# Fitting a helical minibinder to a glycosyltransferase

A tyrosine on a loop, with an aspartate beside it, is the landmark of this site on the target, a TIGR04282 family arsenosugar biosynthesis glycosyltransferase from Flavobacteriales. Its partner is a 69-residue minibinder. All structures and binding effects here are computed, so they are plausible estimates rather than measurements.

Target sequence: MTLEKTNYKNLLLIFTRNPELGKAKTRLAKTVGNETALEIYKLLLQKTCKVAIKVNADKAVYYSVKIRENDIWDKKHFQKYQQKGNDLGIRMQHAFEEGFNLGYQKIIIIGSDLYDLTPEIIDDAFHQLDKNDVVIGPAKDGGYYLLGMKKLHLQVFKNKSWGTSSVRKDTLQDLTEKKVFLLEELNDVDVYEDIEHHPAFQKFLKK

Starting binder: MSETEAEFLYNAAMLGKAMARFLRRAKREGVNSEEKKEYVVERVRSYGSTAQDIVADFLEAEREERAKQ

This is the structural model for those sequences.
Amino acid sequence: MTLEKTNYKNLLLIFTRNPELGKAKTRLAKTVGNETALEIYKLLLQKTCKVAIKVNADKAVYYSVKIRENDIWDKKHFQKYQQKGNDLGIRMQHAFEEGFNLGYQKIIIIGSDLYDLTPEIIDDAFHQLDKNDVVIGPAKDGGYYLLGMKKLHLQVFKNKSWGTSSVRKDTLQDLTEKKVFLLEELNDVDVYEDIEHHPAFQKFLKK
Amino acid sequence: MSETEAEFLYNAAMLGKAMARFLRRAKREGVNSEEKKEYVVERVRSYGSTAQDIVADFLEAEREERAKQ
């Protein structure tokens, strides 16, 4: 891990997928087509990037496929790394381990699937780790959009059916002896219903 | 209403809802120390900064739309 530390306490991890036709938002693409799904994912990436820049933390983008040197994740604001591991849990565990090994006190991971996420939600999540062991941002689909901790809790990364509605419940079960703070529930963009009536996405939808 | 106006109003409403939710939680938990008071004030200032960004983005989007007409 070669993260350059400029904030001594807080690290924000951003898990992202390279925006490739036919590879992003494939469930949404079944309704709106591959080209529209890609454009929607690019909007979500841009929104996530704008939000992350305003968070009071060092920032690390972890790419699922390949690091891109010249993209929206400006190196002035973001260190860039490759996700390592054969499933999402191992990939997240590795990223948290690297951050804690560099001496960060509070580490939060987010995905790139939200339009409604704000810097204030993430900054509040860092603040809540002062009094709590773990912070979770619950997603309406039964997962989470945000996970944060002050030390590694390995169980949360293991034995999960990633991408299913059981993920948050199983994660909370692993943490029954810990203080967990739940942020407000937000809706990931995954299927057509998630964007059907959302003003930011109407430009992508035929009337 | 234009798509630019609809997006602006959505973002403004969501910011207001987020700030109100934060303030209600802060009141429930109690603002009984100077540290807690300072945190609440700092968070409210951040919401203000975000509101300014929303307005700036809206004005830029309107300028771009006019330039295309």
């Amino acid at each position: 891990m070669t993260l350059e530390k400029t904030n001594y306490k807080n690290l924000l991890l951003i898990f992202t997928r390279n925006p490739e036709l036919g590879k992003a938002k494939t469930r949404l693409a079944k309704t709106v087509g591959n080209e529209t799904a890609l454009e929607i994912y690019k909007l979500l990436l841009q929104k996530t990037c704008k939000v992350a820049i305003k968070v009071n933390a060092d920032k690390a983008v972890y790419y699922s496929v390949k690091i891109r040197e010249n993209d929206i994740w400006d190196k002035k604001h973001f260190q860039k790394y490759q996700q390592k591991g054969n499933d999402l849990g191992i990939r997240m565990q590795h990223a948290f381990e690297e951050g804690f090994n560099l001496g960060y006190q509070k580490i939060i991971i987010i995905g790139s699937d939200l339009y409604d996420l704000t810097p204030e939600i993430i900054d509040d999540a860092f603040h809540q780790l002062d009094k709590n062991d773990v912070v979770i941002g619950p997603a309406k689909d039964g997962g989470y959009y945000l996970l944060g901790m002050k030390k590694l809790h390995l169980q949360v990364f293991k034995n999960k059916s990633w991408g299913t509605s059981s993920v948050r419940k199983d994660t909370l079960q692993d943490l029954t002896e810990k203080k967990v703070f739940l942020l407000e529930e937000l809706n990931d963009v995954d299927v057509y219903e998630d964007i059907e009536h959302h003003p930011a996405f109407q430009k992508f939808l035929k009337k | 209403m234009s798509e630019t106006e609809a997006e602006f109003l959505y973002n403004a409403a969501m910011l207001g809802k987020a700030m109100a939710r934060f303030l209600r939680r802060a009141k429930r938990e109690g603002v009984n120390s100077e540290e807690k008071k300072e945190y609440v004030v700092e968070r409210v200032r951040s919401y203000g900064s975000t509101a300014q960004d929303i307005v700036a983005d809206f004005l830029e989007a309107e300028r771009e739309e006019r330039a295309k007409q």

The binder's helix 1 runs past target Tyr115 and Asp116 toward Glu184 and Asp124, while helix 2 meets target Lys54, Glu120, Asp124 and His127. Each step makes substitutions in the reference, meaning the best binder so far, and is judged against it.

## Along helix 1

Problem 1. What happens when helix 1 takes two aromatic substitutions, p.Ala6Phe/p.Arg25Tyr?

Solution. The design is predicted to bind far worse, and the reference stays. Binder Ala6 originally grazes target Pro199, while binder Arg25 forms a salt bridge with target Asp124 and rests against Phe181. The variant cannot be placed reliably on the target, so its contacts are unknown and neither substitution can be singled out.

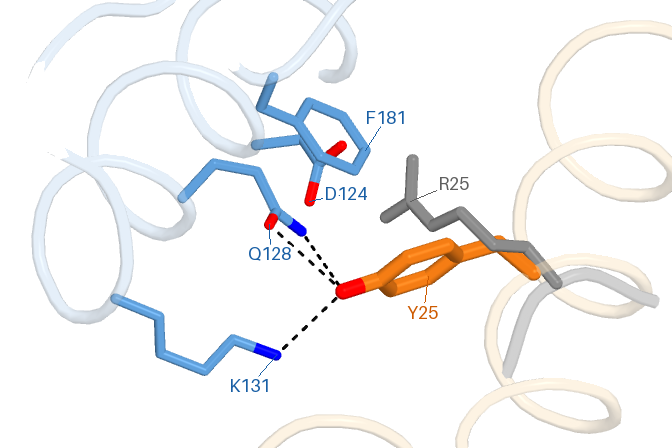
The p.Arg25Tyr site, with the old side chain gray, the new one orange, and target Asp124, Gln128, Lys131 and Phe181 blue. Each close-up shows one of several predicted models, with close polar atoms joined by dashes; the text follows the consensus of the predictions, so the two can differ.

Problem 2. How does another pairing on helix 1, p.Ala6Phe/p.Phe22His, fare?

Solution. It is a far poorer predicted binder and is dropped. In the reference, binder Ala6 and Phe22 only brush target Pro199 and Asp124, respectively. The variant again has no dependable placement. Crowding by the shared phenylalanine at position 6 is possible, but that substitution is not tested alone.

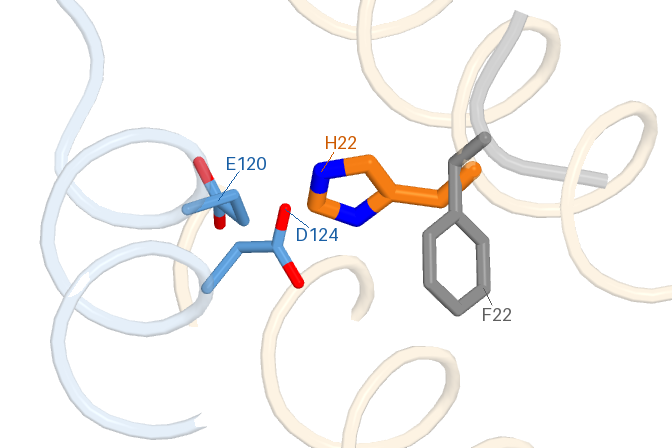
Binder p.Phe22His beside target Glu120 and Asp124.

Problem 3. What does p.Ala18His do in the middle of helix 1?

Solution. The modelled interface improves, and this design becomes the reference. Alanine has no lasting contact here. Histidine hydrogen-bonds to the backbone of target Asp116 and to Glu184, and lies against Thr118 and Ile121. Its ring, with nitrogens able to donate or accept hydrogen bonds, seems to fill a partly polar space that a methyl group leaves empty.

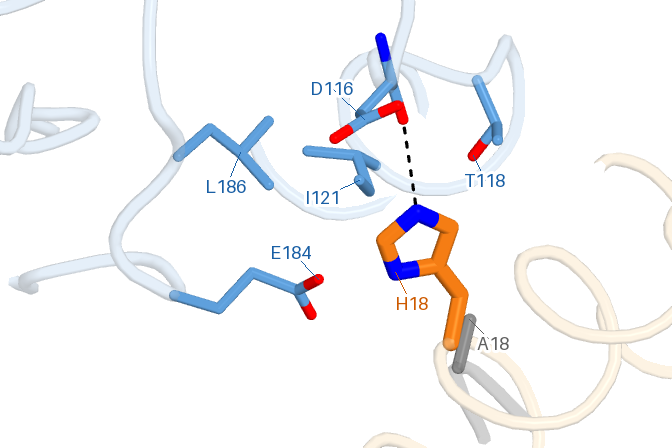
Binder p.Ala18His among target Asp116, Thr118, Ile121 and Glu184.

## The target-facing sides of both helices

Problem 4. With His18 carried forward, what follows from p.Tyr39Gly in helix 2?

Solution. The modelled interface deteriorates sharply, so tyrosine stays. Binder Tyr39 hydrogen-bonds to target Asp124 and leans on His127, whereas glycine holds neither. Binder Arg43 picks up a salt bridge with Asp124, but binder His18 loses its bond to the target backbone and Arg25 leaves target Phe181. The tyrosine probably helps seat both helices, and flexible glycine may also weaken helix 2.

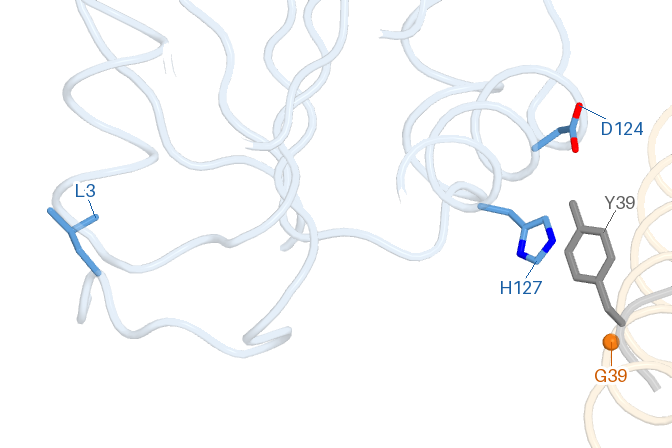
Binder p.Tyr39Gly with target Asp124 and His127.

Problem 5. How does removing a hydroxyl from helix 1, through p.Tyr10Phe, affect the design?

Solution. Predicted binding is about the same, and the reference keeps tyrosine. Phenylalanine gives up the hydrogen bonds to target Asp116 and His198, along with packing against Asp116, yet still nestles among Tyr115, His198 and Pro199. Binder Glu3 also gains contact with target Lys206. The ring appears to matter more than its hydroxyl.

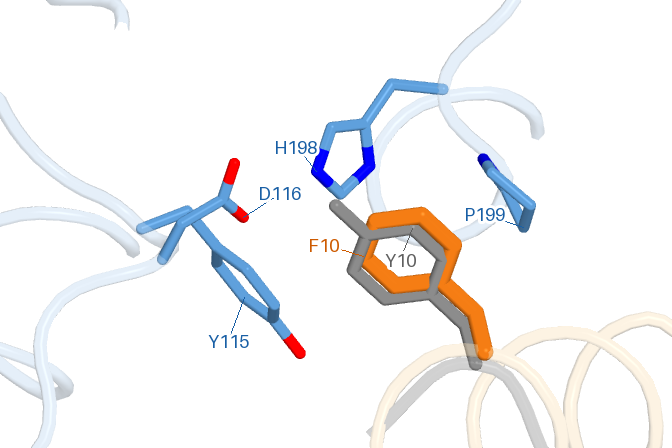
Binder p.Tyr10Phe amid target Tyr115, Asp116, His198 and Pro199.

Problem 6. What comes of a larger hydrophobic side chain on helix 1, p.Leu15Phe?

Solution. This is a poorer predicted binder, and leucine remains. Binder Leu15 lightly touches target Glu120, while phenylalanine finds no consistent partner. So small a contact change does not readily explain the result.

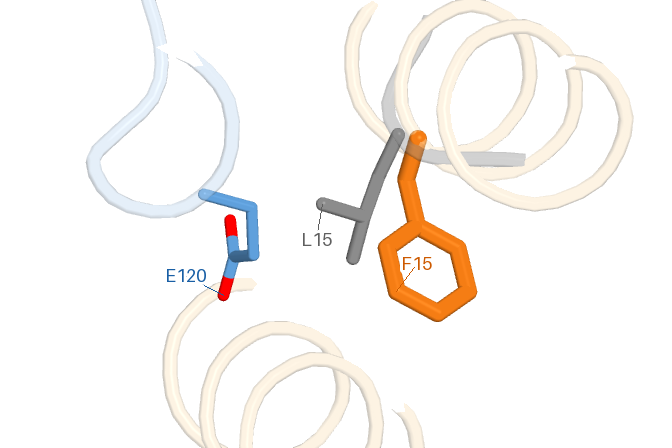
Binder p.Leu15Phe near target Glu120.

Problem 7. What if one positive side chain replaces another in helix 1, with p.Arg25Lys?

Solution. The design is predicted to bind much worse and is set aside. Arginine's salt bridge to target Asp124 and its packing against Phe181 give way to glancing contacts with those residues and Gln128. Charge alone seems insufficient: arginine's longer reach and flat guanidinium group may let it engage the carboxylate and the ring together.

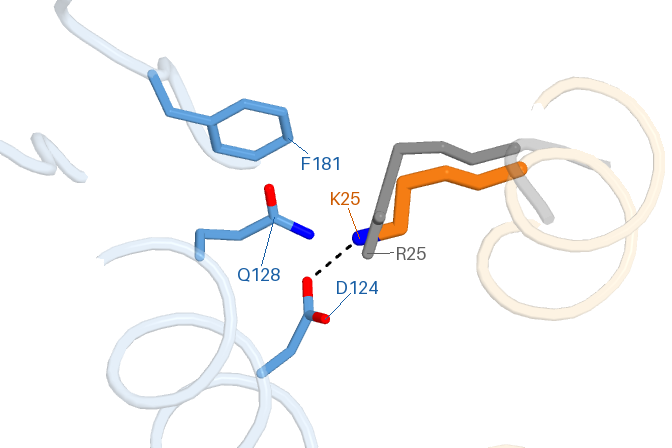
Binder p.Arg25Lys facing target Asp124, Gln128 and Phe181.

## The binder's charged and polar surface

Problem 8. How does helix 2 respond to p.Glu42Tyr?

Solution. The modelled interface deteriorates, leaving the reference as it is. Binder Glu42 has no regular target partner, and tyrosine merely skims target Asn56 and Asp123. These contacts leave the decline unexplained, though glutamate generally suits an exposed helix better.

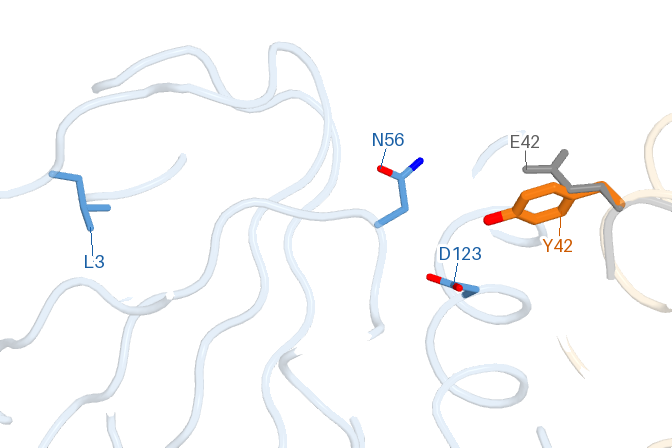
Binder p.Glu42Tyr with target Leu3, Asn56 and Asp123.

Problem 9. What is the effect of p.Glu7Met, early in helix 1?

Solution. The variant is predicted to bind worse and is not kept. Both side chains lie against target Ala200, but only glutamate hydrogen-bonds to Tyr115. Binder Tyr10 also loses its packing against that tyrosine, as does binder Asp53 against target Lys54. A carboxylate accepts hydrogen bonds much more readily than methionine's sulfur, which may help hold the target loop in place.

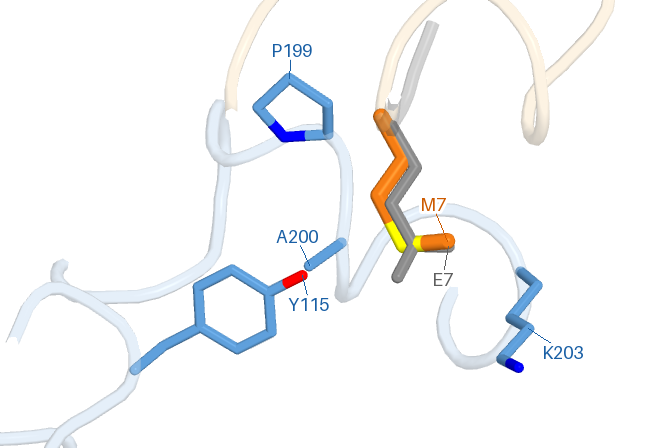
Binder p.Glu7Met beside target Tyr115, Pro199, Ala200 and Lys203.

Problem 10. And what about p.Glu38Leu, which removes a charge from helix 2?

Solution. The modelled interface holds roughly level, and the reference is retained. Neither side chain engages the target steadily, which probably accounts for the tolerance. Binder Asp53 stops packing against target Lys54 without evident cost.

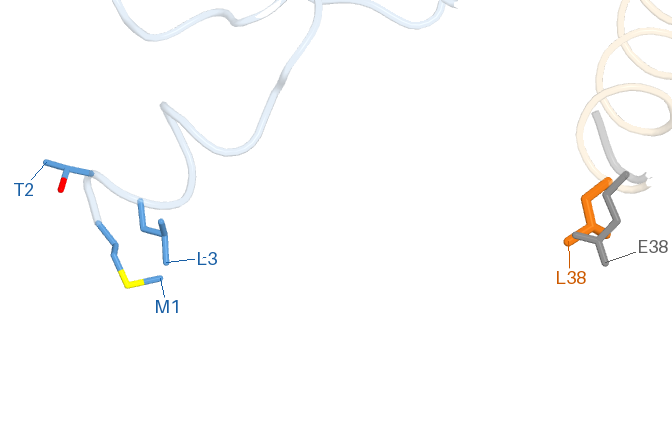
Binder p.Glu38Leu and target Met1, Thr2 and Leu3.

Problem 11. How does a long, neutral side chain perform in helix 1, with p.Arg25Met?

Solution. The result is a much poorer predicted binder, so arginine stays. Methionine preserves the packing against target Phe181 but cannot form the salt bridge with Asp124, and binder His18 loses its hydrogen bond to the backbone of target Asp116. Taken with the lysine result, this suggests that the position needs packing and charge pairing together.

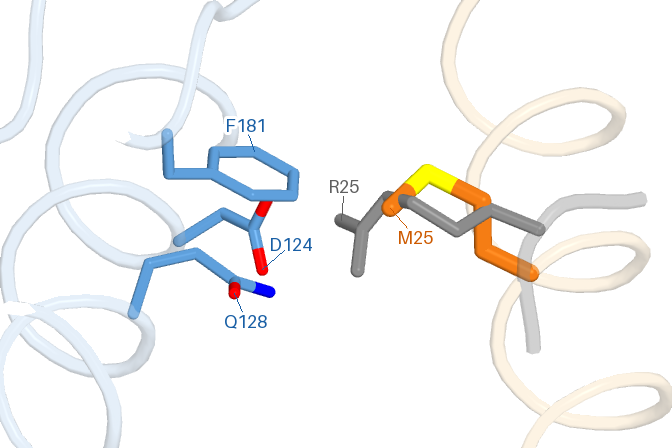
Binder p.Arg25Met facing target Asp124, Gln128 and Phe181.

Problem 12. What results from p.Asn11Asp/p.Asp57Glu, in helices 1 and 2 respectively?

Solution. The design is predicted to bind far better and becomes the reference. Like asparagine before it, binder Asp11 hydrogen-bonds to and rests against target Tyr115. Binder Glu57 keeps aspartate's salt bridge with target Lys50. Meanwhile, binder His18 loses its bond to target Glu184, and binder Asp53 its packing against target Lys54.

The contacts alone do not explain the gain. A charged acceptor might suit the tyrosine hydroxyl better, and a longer acid might reach the lysine more comfortably, but neither substitution can be credited separately.

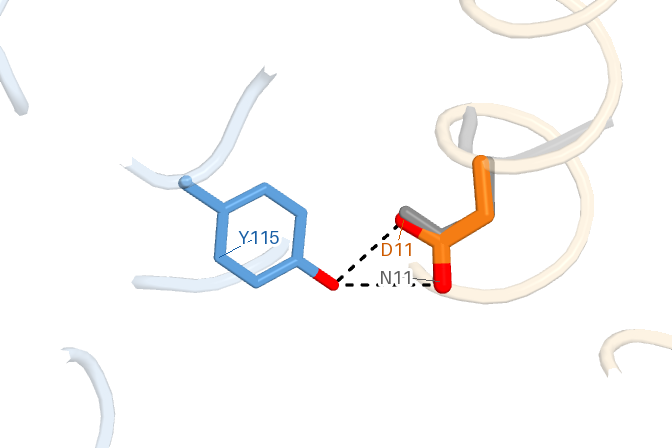
Binder p.Asn11Asp next to target Tyr115.

Problem 13. With His18, Asp11 and Glu57 in the binder, what does p.Ala6Tyr/p.Arg25Tyr do to helix 1?

Solution. The modelled interface deteriorates greatly, and both substitutions are discarded. Binder Tyr6 settles against target Pro199, which alanine only grazes. Binder Tyr25 keeps contact with target Phe181 and hydrogen-bonds to Gln128 and Lys131, but the Asp124 salt bridge disappears, as does binder Phe22's packing against that aspartate.

Elsewhere, binder His18 regains target Glu184, and binder Glu29 pairs with target Lys131. The new contacts apparently cannot make up for releasing Asp124, although position 6 may share responsibility.

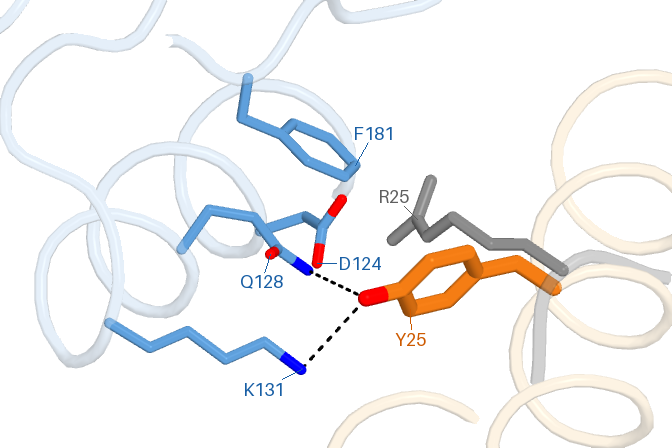
Binder p.Arg25Tyr among target Asp124, Gln128, Lys131 and Phe181.

Problem 14. How does p.Arg21Tyr/p.Ser49Met, with a substitution in each helix, compare?

Solution. It is predicted to bind far worse, so the reference stands. There, binder Arg21 lies along target Glu184 and forms a salt bridge with it, while binder Ser49 hydrogen-bonds to target Lys54. The variant yields no trustworthy bound arrangement. Losing either polar interaction could matter, but their effects cannot be separated.

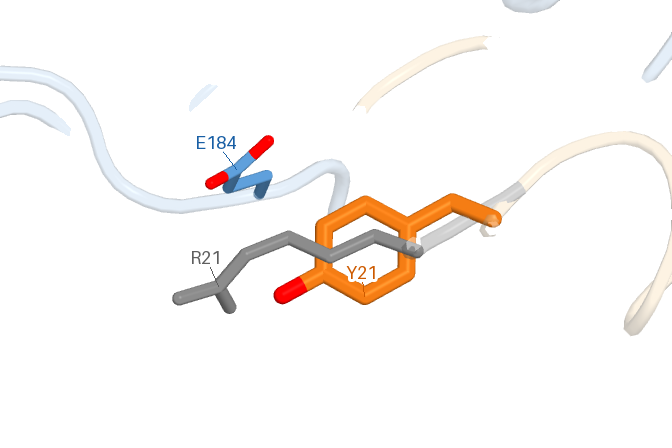
Binder p.Arg21Tyr near target Glu184.

## The middle of helix 2 and the ends of helix 1

Problem 15. What does adding a methyl group to helix 2, through p.Gly48Ala, bring?

Solution. Predicted binding is essentially unchanged, and glycine stays. Neither residue makes sustained contact with the target. Alanine usually favors a helix more than glycine does, but no benefit shows here.

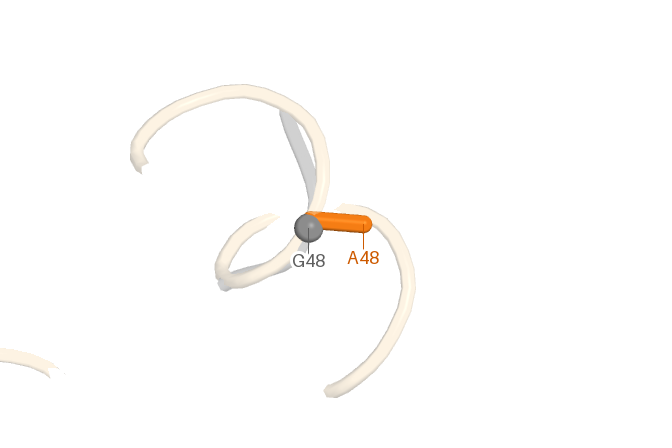
A close view of binder p.Gly48Ala.

Problem 16. What happens with p.Glu7Leu/p.Arg25Glu, toward opposite ends of helix 1?

Solution. A far poorer predicted binder results, and it is dropped. Binder Leu7 sits against target Tyr115, Pro199 and Ala200 but lacks glutamate's hydrogen bond to the tyrosine. Binder Glu25 loses arginine's hold on target Asp124 and Phe181, and may be repelled by the aspartate.

Binder Glu29 and Arg43 gain contacts with target Lys131 and Asp123, respectively, while binder Glu3 leaves target Lys203. Given the earlier single substitutions at positions 7 and 25, both changes plausibly contribute.

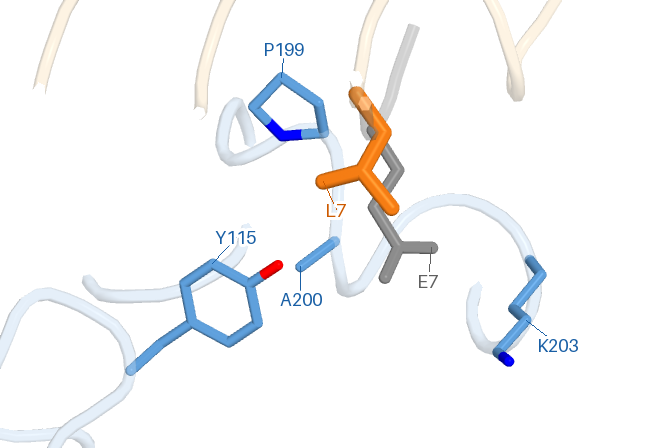
Binder p.Glu7Leu beside target Tyr115, Pro199, Ala200 and Lys203.

Problem 17. How does a slightly larger branched side chain, p.Val44Ile, fare in helix 2?

Solution. The design is predicted to bind about as well, and the reference keeps valine. Neither side chain has a steady target partner. Binder Phe22 loses its packing against target Asp124, seemingly with little consequence.

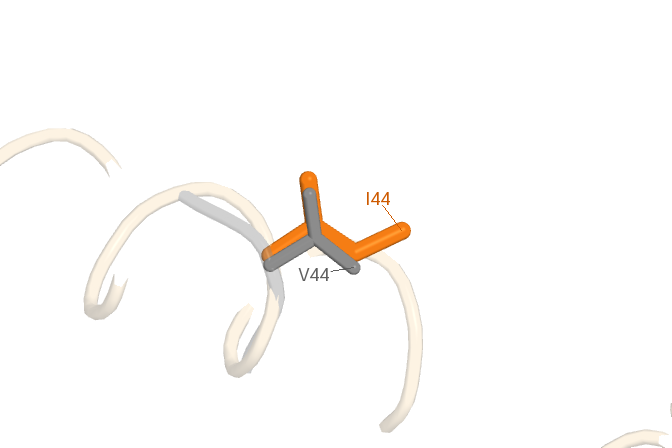
A close view of binder p.Val44Ile.

## The whole interface

The best design comes from step 12 and carries p.Asn11Asp/p.Ala18His/p.Asp57Glu. It is a far better predicted binder than the starting design, and its interface is modelled with confidence.

Final binder: MSETEAEFLYDAAMLGKHMARFLRRAKREGVNSEEKKEYVVERVRSYGSTAQDIVAEFLEAEREERAKQ

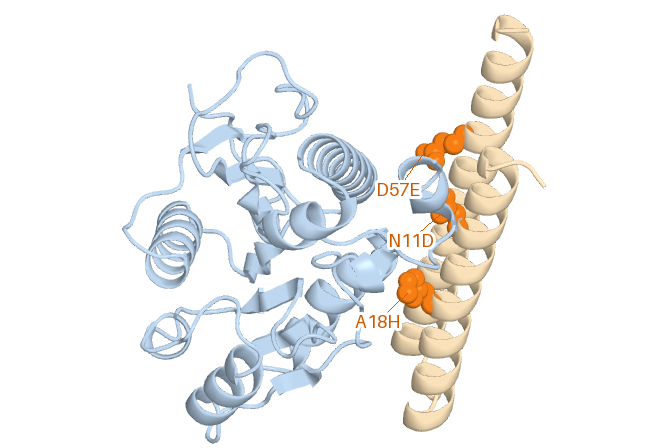
The final complex, with the target pale blue, the binder pale orange and side chains that differ from the start as orange spheres.

On helix 1, the predictions favor arginine at binder position 25, spanning target Asp124 and Phe181, and histidine at 18, reaching the target's Asp116 backbone, Thr118 and Ile121. Around target Tyr115, they favor hydrogen-bond acceptors at binder positions 7 and 11, with an aromatic ring, either tyrosine or phenylalanine, at 10. Binder Arg21 opposite target Glu184 looks worth keeping, though it is never changed alone.

On helix 2, they favor binder Tyr39 against target Asp124 and His127. Binder Glu57, facing target Lys50, is supported jointly with Asp11. Between these positions, small hydroxyl side chains and binder Asp53 supply polar partners for target Glu120 and Lys54, although their individual worth is untested.

The substitutions tried at binder positions 38, 44 and 48 make little difference. The predictions argue against aromatic replacements at 15 and 42 and, less certainly, at 6. They also disfavor trading Glu7 for a hydrophobic residue and, most strongly, giving up the hold that binder Arg25 and Tyr39 have on target Asp124.